# Editing a minibinder against Azoarcus protein azo2183

The target was the nucleotide-binding protein azo2183 from Azoarcus sp.

Target sequence: MPSFDITSEVDEPSLRNSVDVANSKIAGRHDFKGTSANVELKEKLMTLYGDSDFQLDQMKAILLPEMTKKKVDVRCLEYGDVQKVSGNKVKQEVKVRVGVDQDLAKKIVKLLKDSKLKVQAAIQGDAVRVSGAKRDVLQEAIALVKKQITDFPLQFGNFRD

Starting binder: QEEEFYRLFEEAAKDLSGAERRQAKIIFELFLRAVRHGASRAPQRDLFEAFVEFAEAFRELNQ

Modelled complex:
Amino acid sequence: MPSFDITSEVDEPSLRNSVDVANSKIAGRHDFKGTSANVELKEKLMTLYGDSDFQLDQMKAILLPEMTKKKVDVRCLEYGDVQKVSGNKVKQEVKVRVGVDQDLAKKIVKLLKDSKLKVQAAIQGDAVRVSGAKRDVLQEAIALVKKQITDFPLQFGNFRD
Amino acid sequence: QEEEFYRLFEEAAKDLSGAERRQAKIIFELFLRAVRHGASRAPQRDLFEAFVEFAEAFRELNQ
Repeated sequence: MPSFDITSEVDEPSLRNSVDVANSKIAGRHDFKGTSANVELKEKLMTLYGDSDFQLDQMKAILLPEMTKKKVDVRCLEYGDVQKVSGNKVKQEVKVRVGVDQDLAKKIVKLLKDSKLKVQAAIQGDAVRVSGAKRDVLQEAIALVKKQITDFPLQFGNFRD
Repeated sequence: QEEEFYRLFEEAAKDLSGAERRQAKIIFELFLRAVRHGASRAPQRDLFEAFVEFAEAFRELNQ
């Protein structure tokens, strides 16, 4: 039976490279000189350090284009609150969300069920598997999910016959 | 005025796909936040130039 998977993946080397290039650009700018501006990446958590909320925004304006250049979709990012740290400086945790969480997976399953498309959708860990008798209907399912889920990056792959 | 800035966004992002365009808007909102905060023209210009660079990055990926 034809099938595909709905996933949300982040290439870890590309993410690391994006952060490294961003930090190099930050270090080279005179307006960041002598400040705490730095992006720390530990697994799937970025921590932005800066001297002010505005400086954090300036750093994002460097970081996010670098992520895009490396094909890391910035919609995966979840921004925490800006926190004060010692020396009147600030930090902000930015989580890199990976996988289709249970709430989004249930939303996708319900979306496909309500559509009356001749497909079956099953939650498999952090992915959703969609199956059906015809490839044309699977393509309609992809189009529907793309149209309705716009605030989080999804990939459609692992096509099987 | 914010409406004029949205017209500039539309011009810079006109050839972007839906997903690329949504990402570009995230960067554009950083610029709008600087404007609303009353930042001087130099920081505002830096943030707008970052948005333009961001849009160009998508075009490079589509080459």

Every structure and effect described here was predicted by computer, not measured.

## Round 1: A19L + L30F + F54N

On binder helix 2, A19 grazed target R75 and L30 rested against target K60. On helix 3, binder F54 lay against target P65 and T68. At first pass, the trio seemed to hurt predicted binding badly, so the starting design remained the parent. The model could not place the variant with confidence. Swapping a contacting aromatic ring for a small polar group is a plausible cause, but the edits can't be separated.

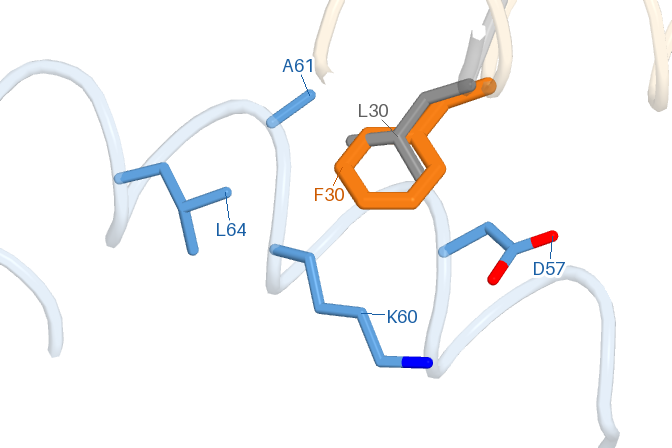
L30F near target D57, K60, A61 and L64, with the old side chain gray, the new one orange and target residues blue. In every panel, a dashed line is a polar contact in that particular model; a bond that most other predictions lack is treated as absent in the text.

## Round 2: D46H + A50N + L61Q

All three sat on binder helix 3. D46 had a salt bridge to target R29 but lay near the like-charged target D31, A50 brushed target A61 and P65, and L61 leaned on target T68 and K71. The model suggested higher affinity, and this became the parent. Q61 hydrogen-bonded to the backbone of target T68, while H46 and N50 had no steady partners. Elsewhere, binder F31 reached target A61, and binder H37 replaced A39 against target F54. The new hydrogen bond may have helped, as might removing a charge near target D31.

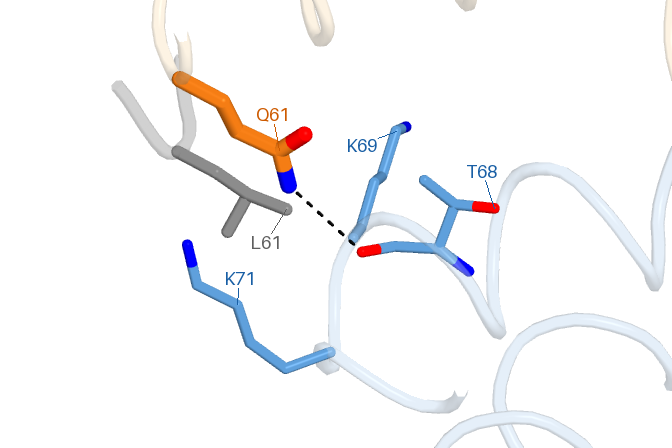
L61Q with target T68, K69 and K71.

## Round 3: A19R

Next was binder A19 alone, which only skimmed target R75. The edit made no real difference to predicted binding and was not kept. R19 formed a salt bridge with target D73 but also approached the positive target R75, so attraction and repulsion may have cancelled.

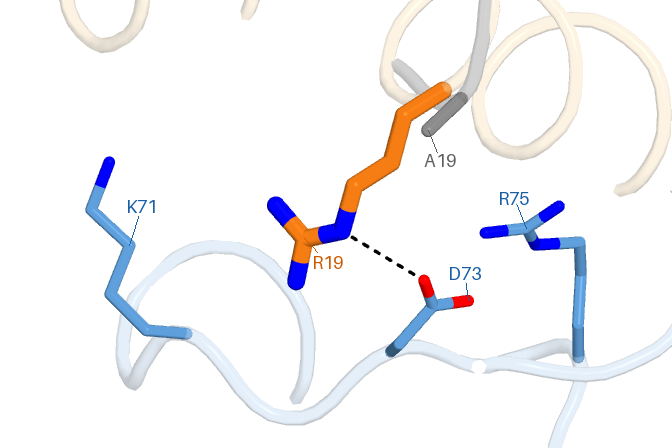
A19R with target K71, D73 and R75.

## Round 4: A34R + P43K

Binder A34, on helix 2, just reached target F54, and P43, on helix 3, had no steady contact. The pair was predicted to disfavor complex formation and was dropped. R34 lay against target F54 but put its charge near target R29, while K43 found no partner. That repulsion could explain the loss, though neither edit was isolated.

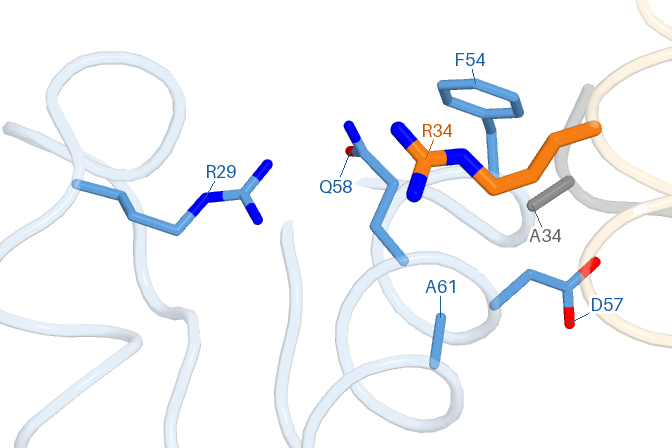
A34R with target R29, F54, D57 and Q58.

## Round 5: R22M + G38V

Binder R22, on helix 2, rested on target T150, and loop residue G38 had no regular partner. These edits spared predicted affinity without raising it, so the parent stayed. M22 lay against target R75 and V38 against target F54. Binder Q23 also reached target R75 but lost its hydrogen bond to the backbone of target V74, perhaps offsetting the added contact.

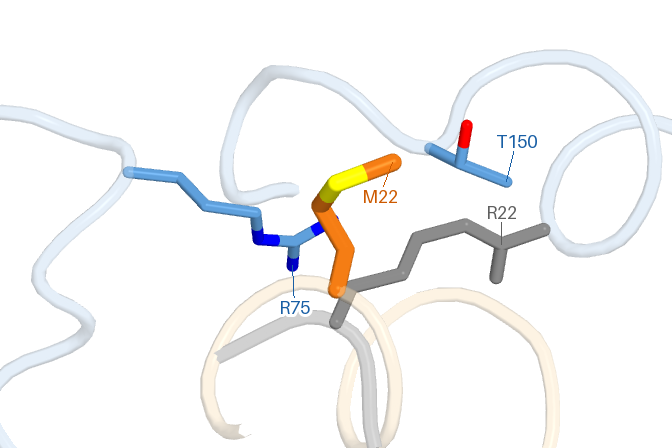
R22M with target R75 and T150.

## Round 6: A34L

Binder A34 offered only a methyl group to the edge of target F54. The verdict was a large gain in predicted binding, and the variant became the parent. L34 nestled against F54, D57 and Q58 on a target helix, although binder L30 lost touch with target L64. Leucine probably filled space that alanine left empty, burying nonpolar surface without adding a charge.

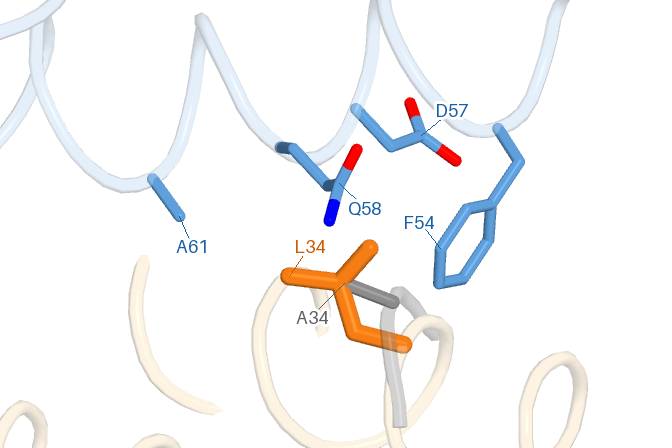
A34L with target F54, D57, Q58 and A61.

## Round 7: F54L

The ring of binder F54 covered target P65 and T68. The model suggested that leucine left affinity lower than before, and it was discarded. L54 kept target T68 but lost P65. Binder H46 gained contact with target R29, and binder E53 a salt bridge to target K69, without making up the difference. Aromatic rings stack well on proline, which may be why the smaller side chain fell short.

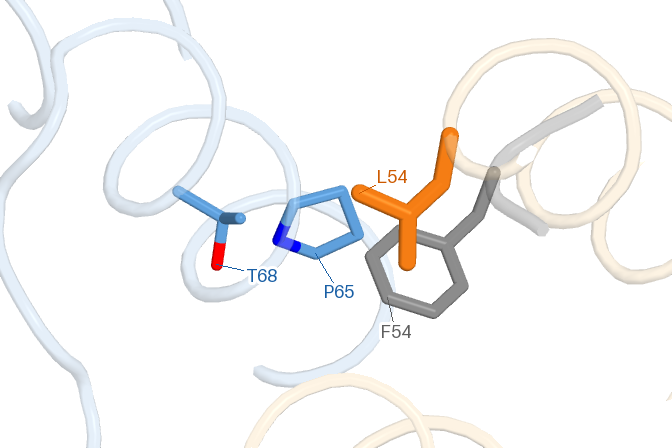
Binder F54L with target P65 and T68.

## Round 8: G18M

This edit put a long side chain on helix 2 at binder G18, which had no steady target contact. It hurt predicted binding, so the parent stood. M18 reached target T150, but binder Q23 lost its hydrogen bond to the target V74 backbone. The added bulk may have nudged this end of the helix out of position.

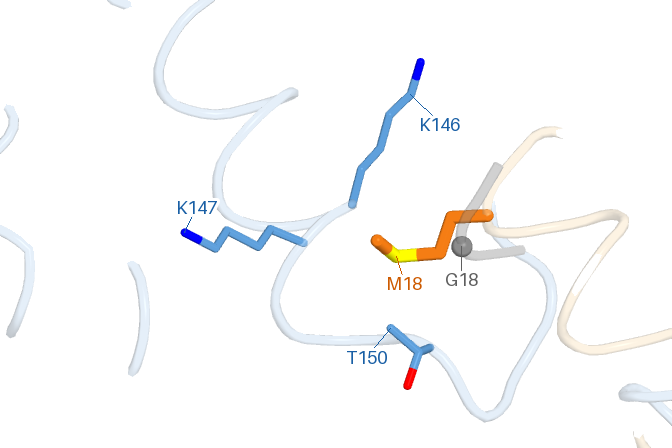
G18M with target K146, K147 and T150.

## Round 9: R22Q + I26L + Q61L

Binder R22 touched target T150, and I26, a turn along helix 2, sat against target V74 and R75. Binder Q61 bonded to the target T68 backbone and touched target K71. The combination was predicted to disfavor the complex strongly and was dropped. Q22 and L26 made only glancing contacts. L61 lay against target T68 and K71, but its side chain cannot hydrogen-bond. Looser packing, the missing bond or both could be responsible.

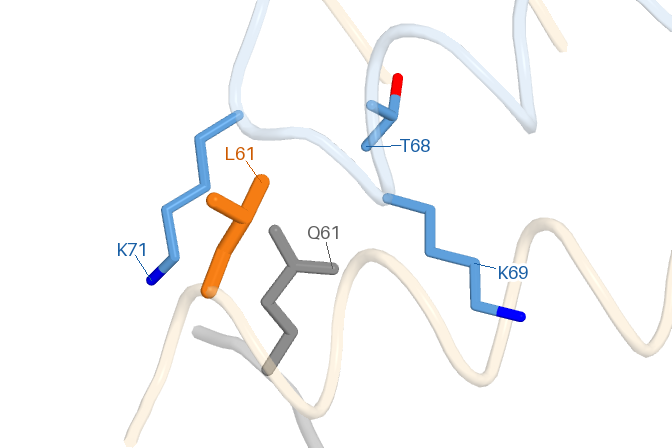
Q61L with target T68, K69 and K71.

## Round 10: G18N + L34P

Binder G18 had no lasting contact, whereas L34 sat against target F54, D57 and Q58. The edits severely compromised predicted affinity and were not kept. N18 found no partner, and P34 retained only target F54. Binder L30 traded target D57 and A61 for L64, and binder H37 came off target F54. Proline is the likelier culprit, since it is short and tends to distort a helix.

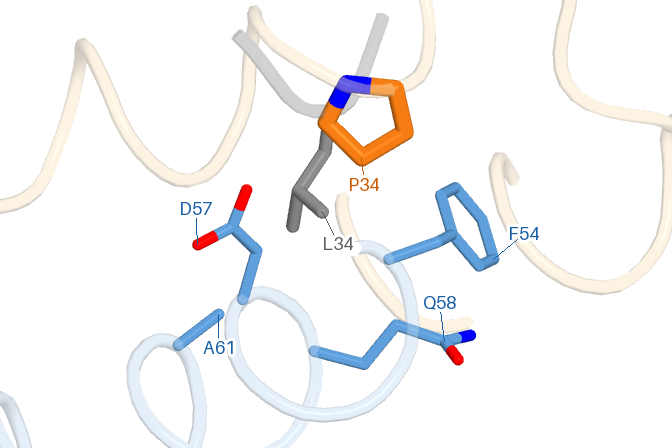
L34P with target F54, D57, Q58 and A61.

## Round 11: I27Y

Binder I27, on helix 2, lay against target L64 and P65. Tyrosine seemed to hurt predicted binding greatly, leaving the parent in place. Y27 kept both contacts and added hydrogen bonds to target T68 and the target L64 backbone. However, binder F31, F54 and F58 lost their contacts with target A61, P65 and T68, respectively. The larger ring probably propped the surfaces apart, costing more than its bonds returned.

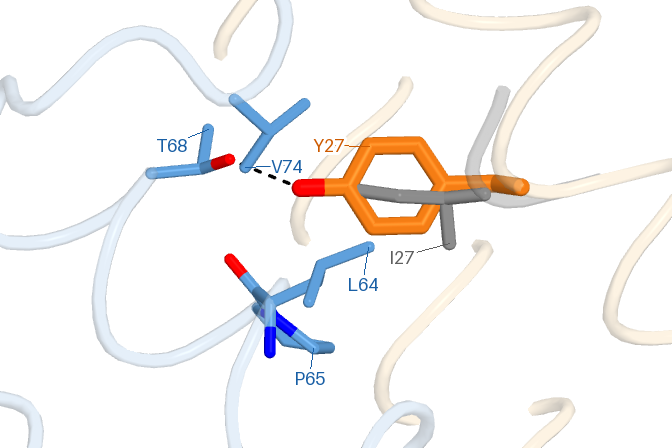
I27Y with target L64, P65, T68 and V74.

## Round 12: E20Q + P43Q

Neither binder E20, on helix 2, nor P43, on helix 3, touched the target consistently. The model suggested higher affinity with both glutamines, and this became the parent. Q43 settled against target F54, while Q20 had no steady contact. Binder N50 gained a hydrogen bond to the target A61 backbone and binder E53 a salt bridge to target K69, though binder I26 left target V74. Replacing proline may have seated helix 3 better, but a contribution from E20Q can't be excluded.

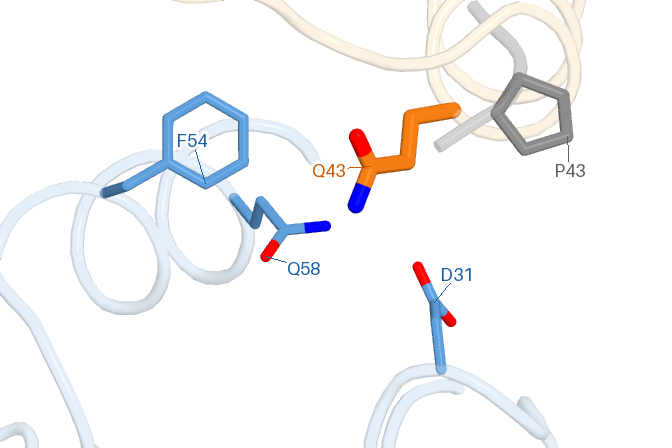
P43Q with target D31, F54 and Q58, the old binder laid onto the new pose.

## Round 13: R33F

On to binder R33, on helix 2, which formed a salt bridge with target D57 despite the nearby positive target K60. Phenylalanine weakened predicted binding and was set aside. F33 only brushed target D57, and binder N50 lost its hydrogen bond to target A61. A neutral ring presumably could not replace the charge pairing.

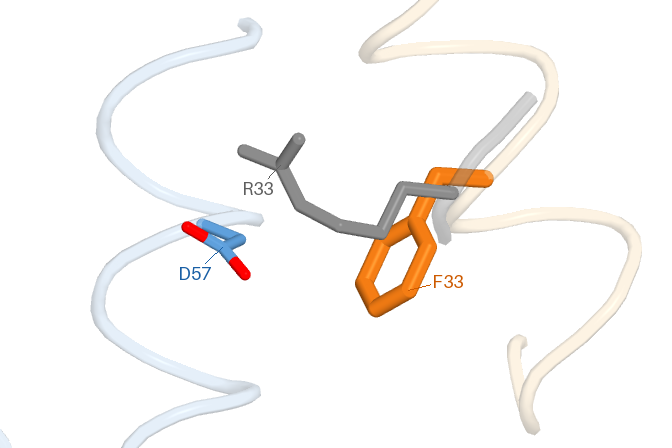
R33F with target D57.

## Round 14: F58L + Q61L

Both helix 3 residues met target T68, binder F58 through its ring and Q61 through a hydrogen bond to the backbone. The two leucines were predicted to disfavor complex formation heavily, so the parent stayed. L58 only skimmed target T68, and L61 hardly reached target T68 or K71. This end of the helix probably lost its hold.

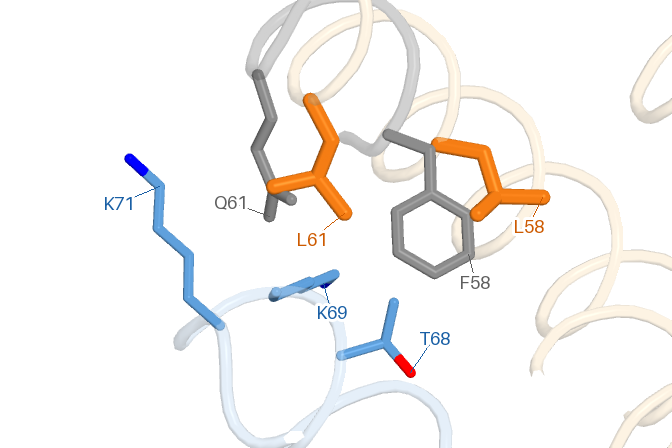
F58L + Q61L with target T68, K69 and K71.

## Round 15: A13T + A39R + Q61L

Binder A13, on helix 1, had no steady contact, loop residue A39 grazed target F54, and Q61 bonded to the target T68 backbone. The edits sharply compromised predicted affinity and were dropped. T13 and R39 found no partners. L61 touched target T68 and K71 without the bond, and binder Q23 and N50 also lost their bonds to the target backbone. Q61L had also featured in the large losses of rounds 9 and 14, which implicates it, although it was never tested alone.

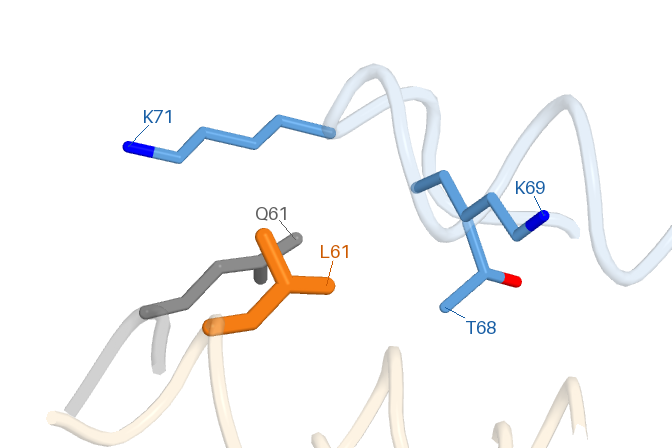
Q61L with target T68, K69 and K71.

## Round 16: R22Q + F31A + H37E

On binder helix 2, R22 touched target T150 near the like-charged target R75, F31 touched target A61, and H37 touched target F54. The set looked neutral for predicted binding and was not adopted. Q22 made only faint contacts and A31 no steady ones, while E37 stayed on target F54, near the negative target D57. Binder Q43 gained a hydrogen bond to target D31. Either these positions mattered little or gains masked losses.

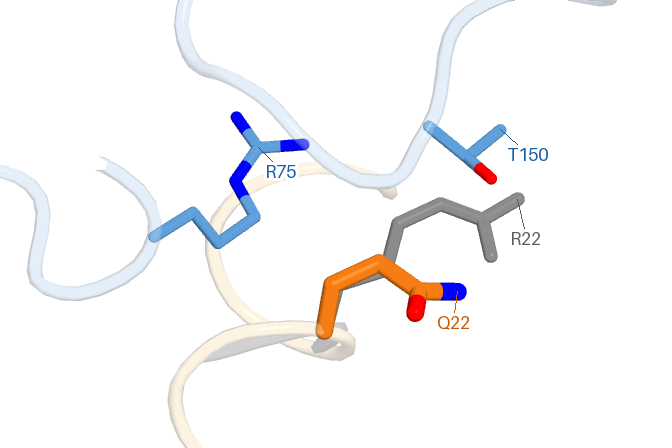
R22Q with target R75 and T150.

## Round 17: F58D

Binder F58 rested its ring on target T68. The model suggested that aspartate left affinity lower, and it was discarded. D58 had no steady contact, binder Q61 lost its bond to the target T68 backbone, and binder F31 left target A61. The ring may both cover the threonine and help hold Q61 in place, which a short, charged side chain would do poorly.

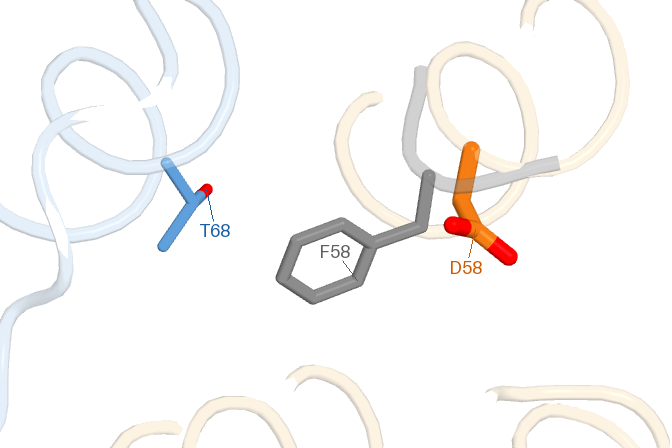
F58D with target T68.

## Round 18: H37E

Here binder H37, which lay against target F54, was edited alone. Predicted binding hardly changed, and the parent was retained. E37 kept the contact with target F54 while bringing its charge near target D57. The position seemed tolerant, perhaps because solvent screened that repulsion.

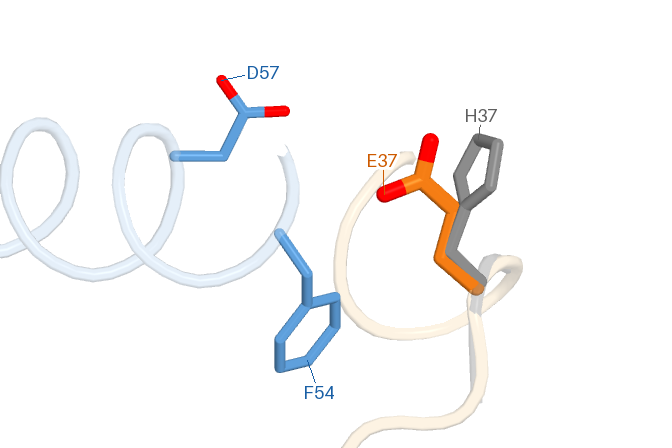
H37E with target F54 and D57.

## Round 19: I27V + H37E

Binder I27 sat against target L64 and P65, and binder H37 against target F54. The pair was predicted to disfavor complex formation and was not kept. E37 behaved as before, but V27 only brushed target L64 and P65. Because H37E alone had been neutral, the loss probably came from valine, which is one carbon smaller than isoleucine.

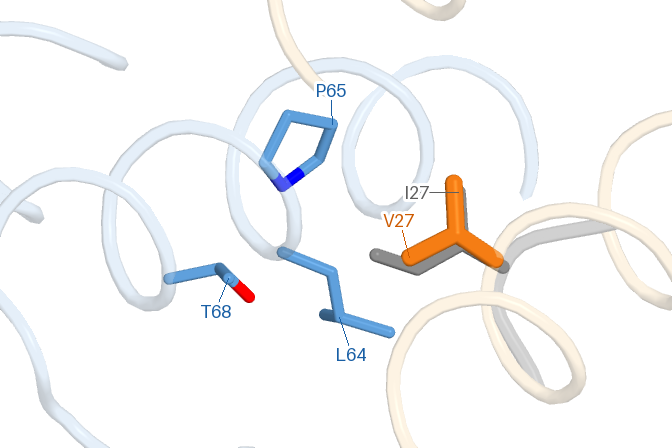
I27V with target L64, P65 and T68.

## The best design and what the predictions favor

The round 12 design was the best overall, carrying E20Q + A34L + P43Q + D46H + A50N + L61Q. Its predicted binding was far better than that of the starting design, and its interface was modelled with confidence.

Final binder: QEEEFYRLFEEAAKDLSGAQRRQAKIIFELFLRLVRHGASRAQQRHLFENFVEFAEAFREQNQ

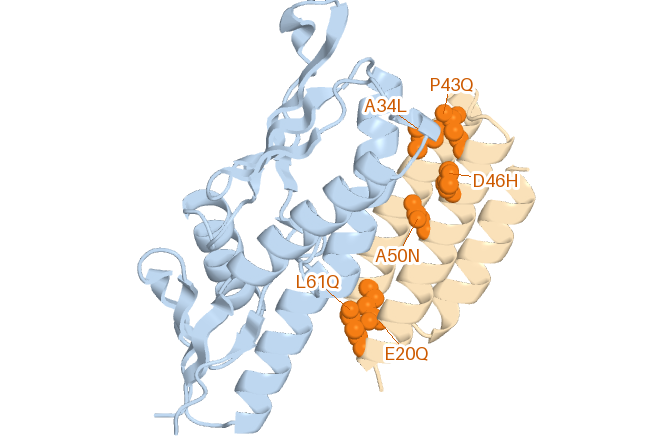
The whole final complex, with the target pale blue, the binder pale orange and side chains that differ from the start as orange spheres.

The predictions favor well-fitted nonpolar side chains along the target's helical surface from F54 to T68. Leucine at binder position 34, against target F54, D57 and Q58, gave the clearest gain. Position 27 suited isoleucine against target L64 and P65, with valine apparently too small and tyrosine too large. Binder positions 54 and 58 did best with phenylalanine, near target P65 and T68.

Around that packing, they favor arginine at binder position 33 for target D57 and, on less direct evidence, glutamine at 61 for the target T68 backbone. Binder Q23 and N50 also bonded to the target backbone, and binder E53 paired with target K25 and K69, though none of these was tested alone. Binder positions 19, 22, 31, 37 and 38 seemed more forgiving.

The predictions argue against bulk at binder position 18 and, from combined edits only, against proline or arginine at 34 and leucine at 61. Above all, they favor preserving the existing fit, since new contacts did not pay when established ones were displaced.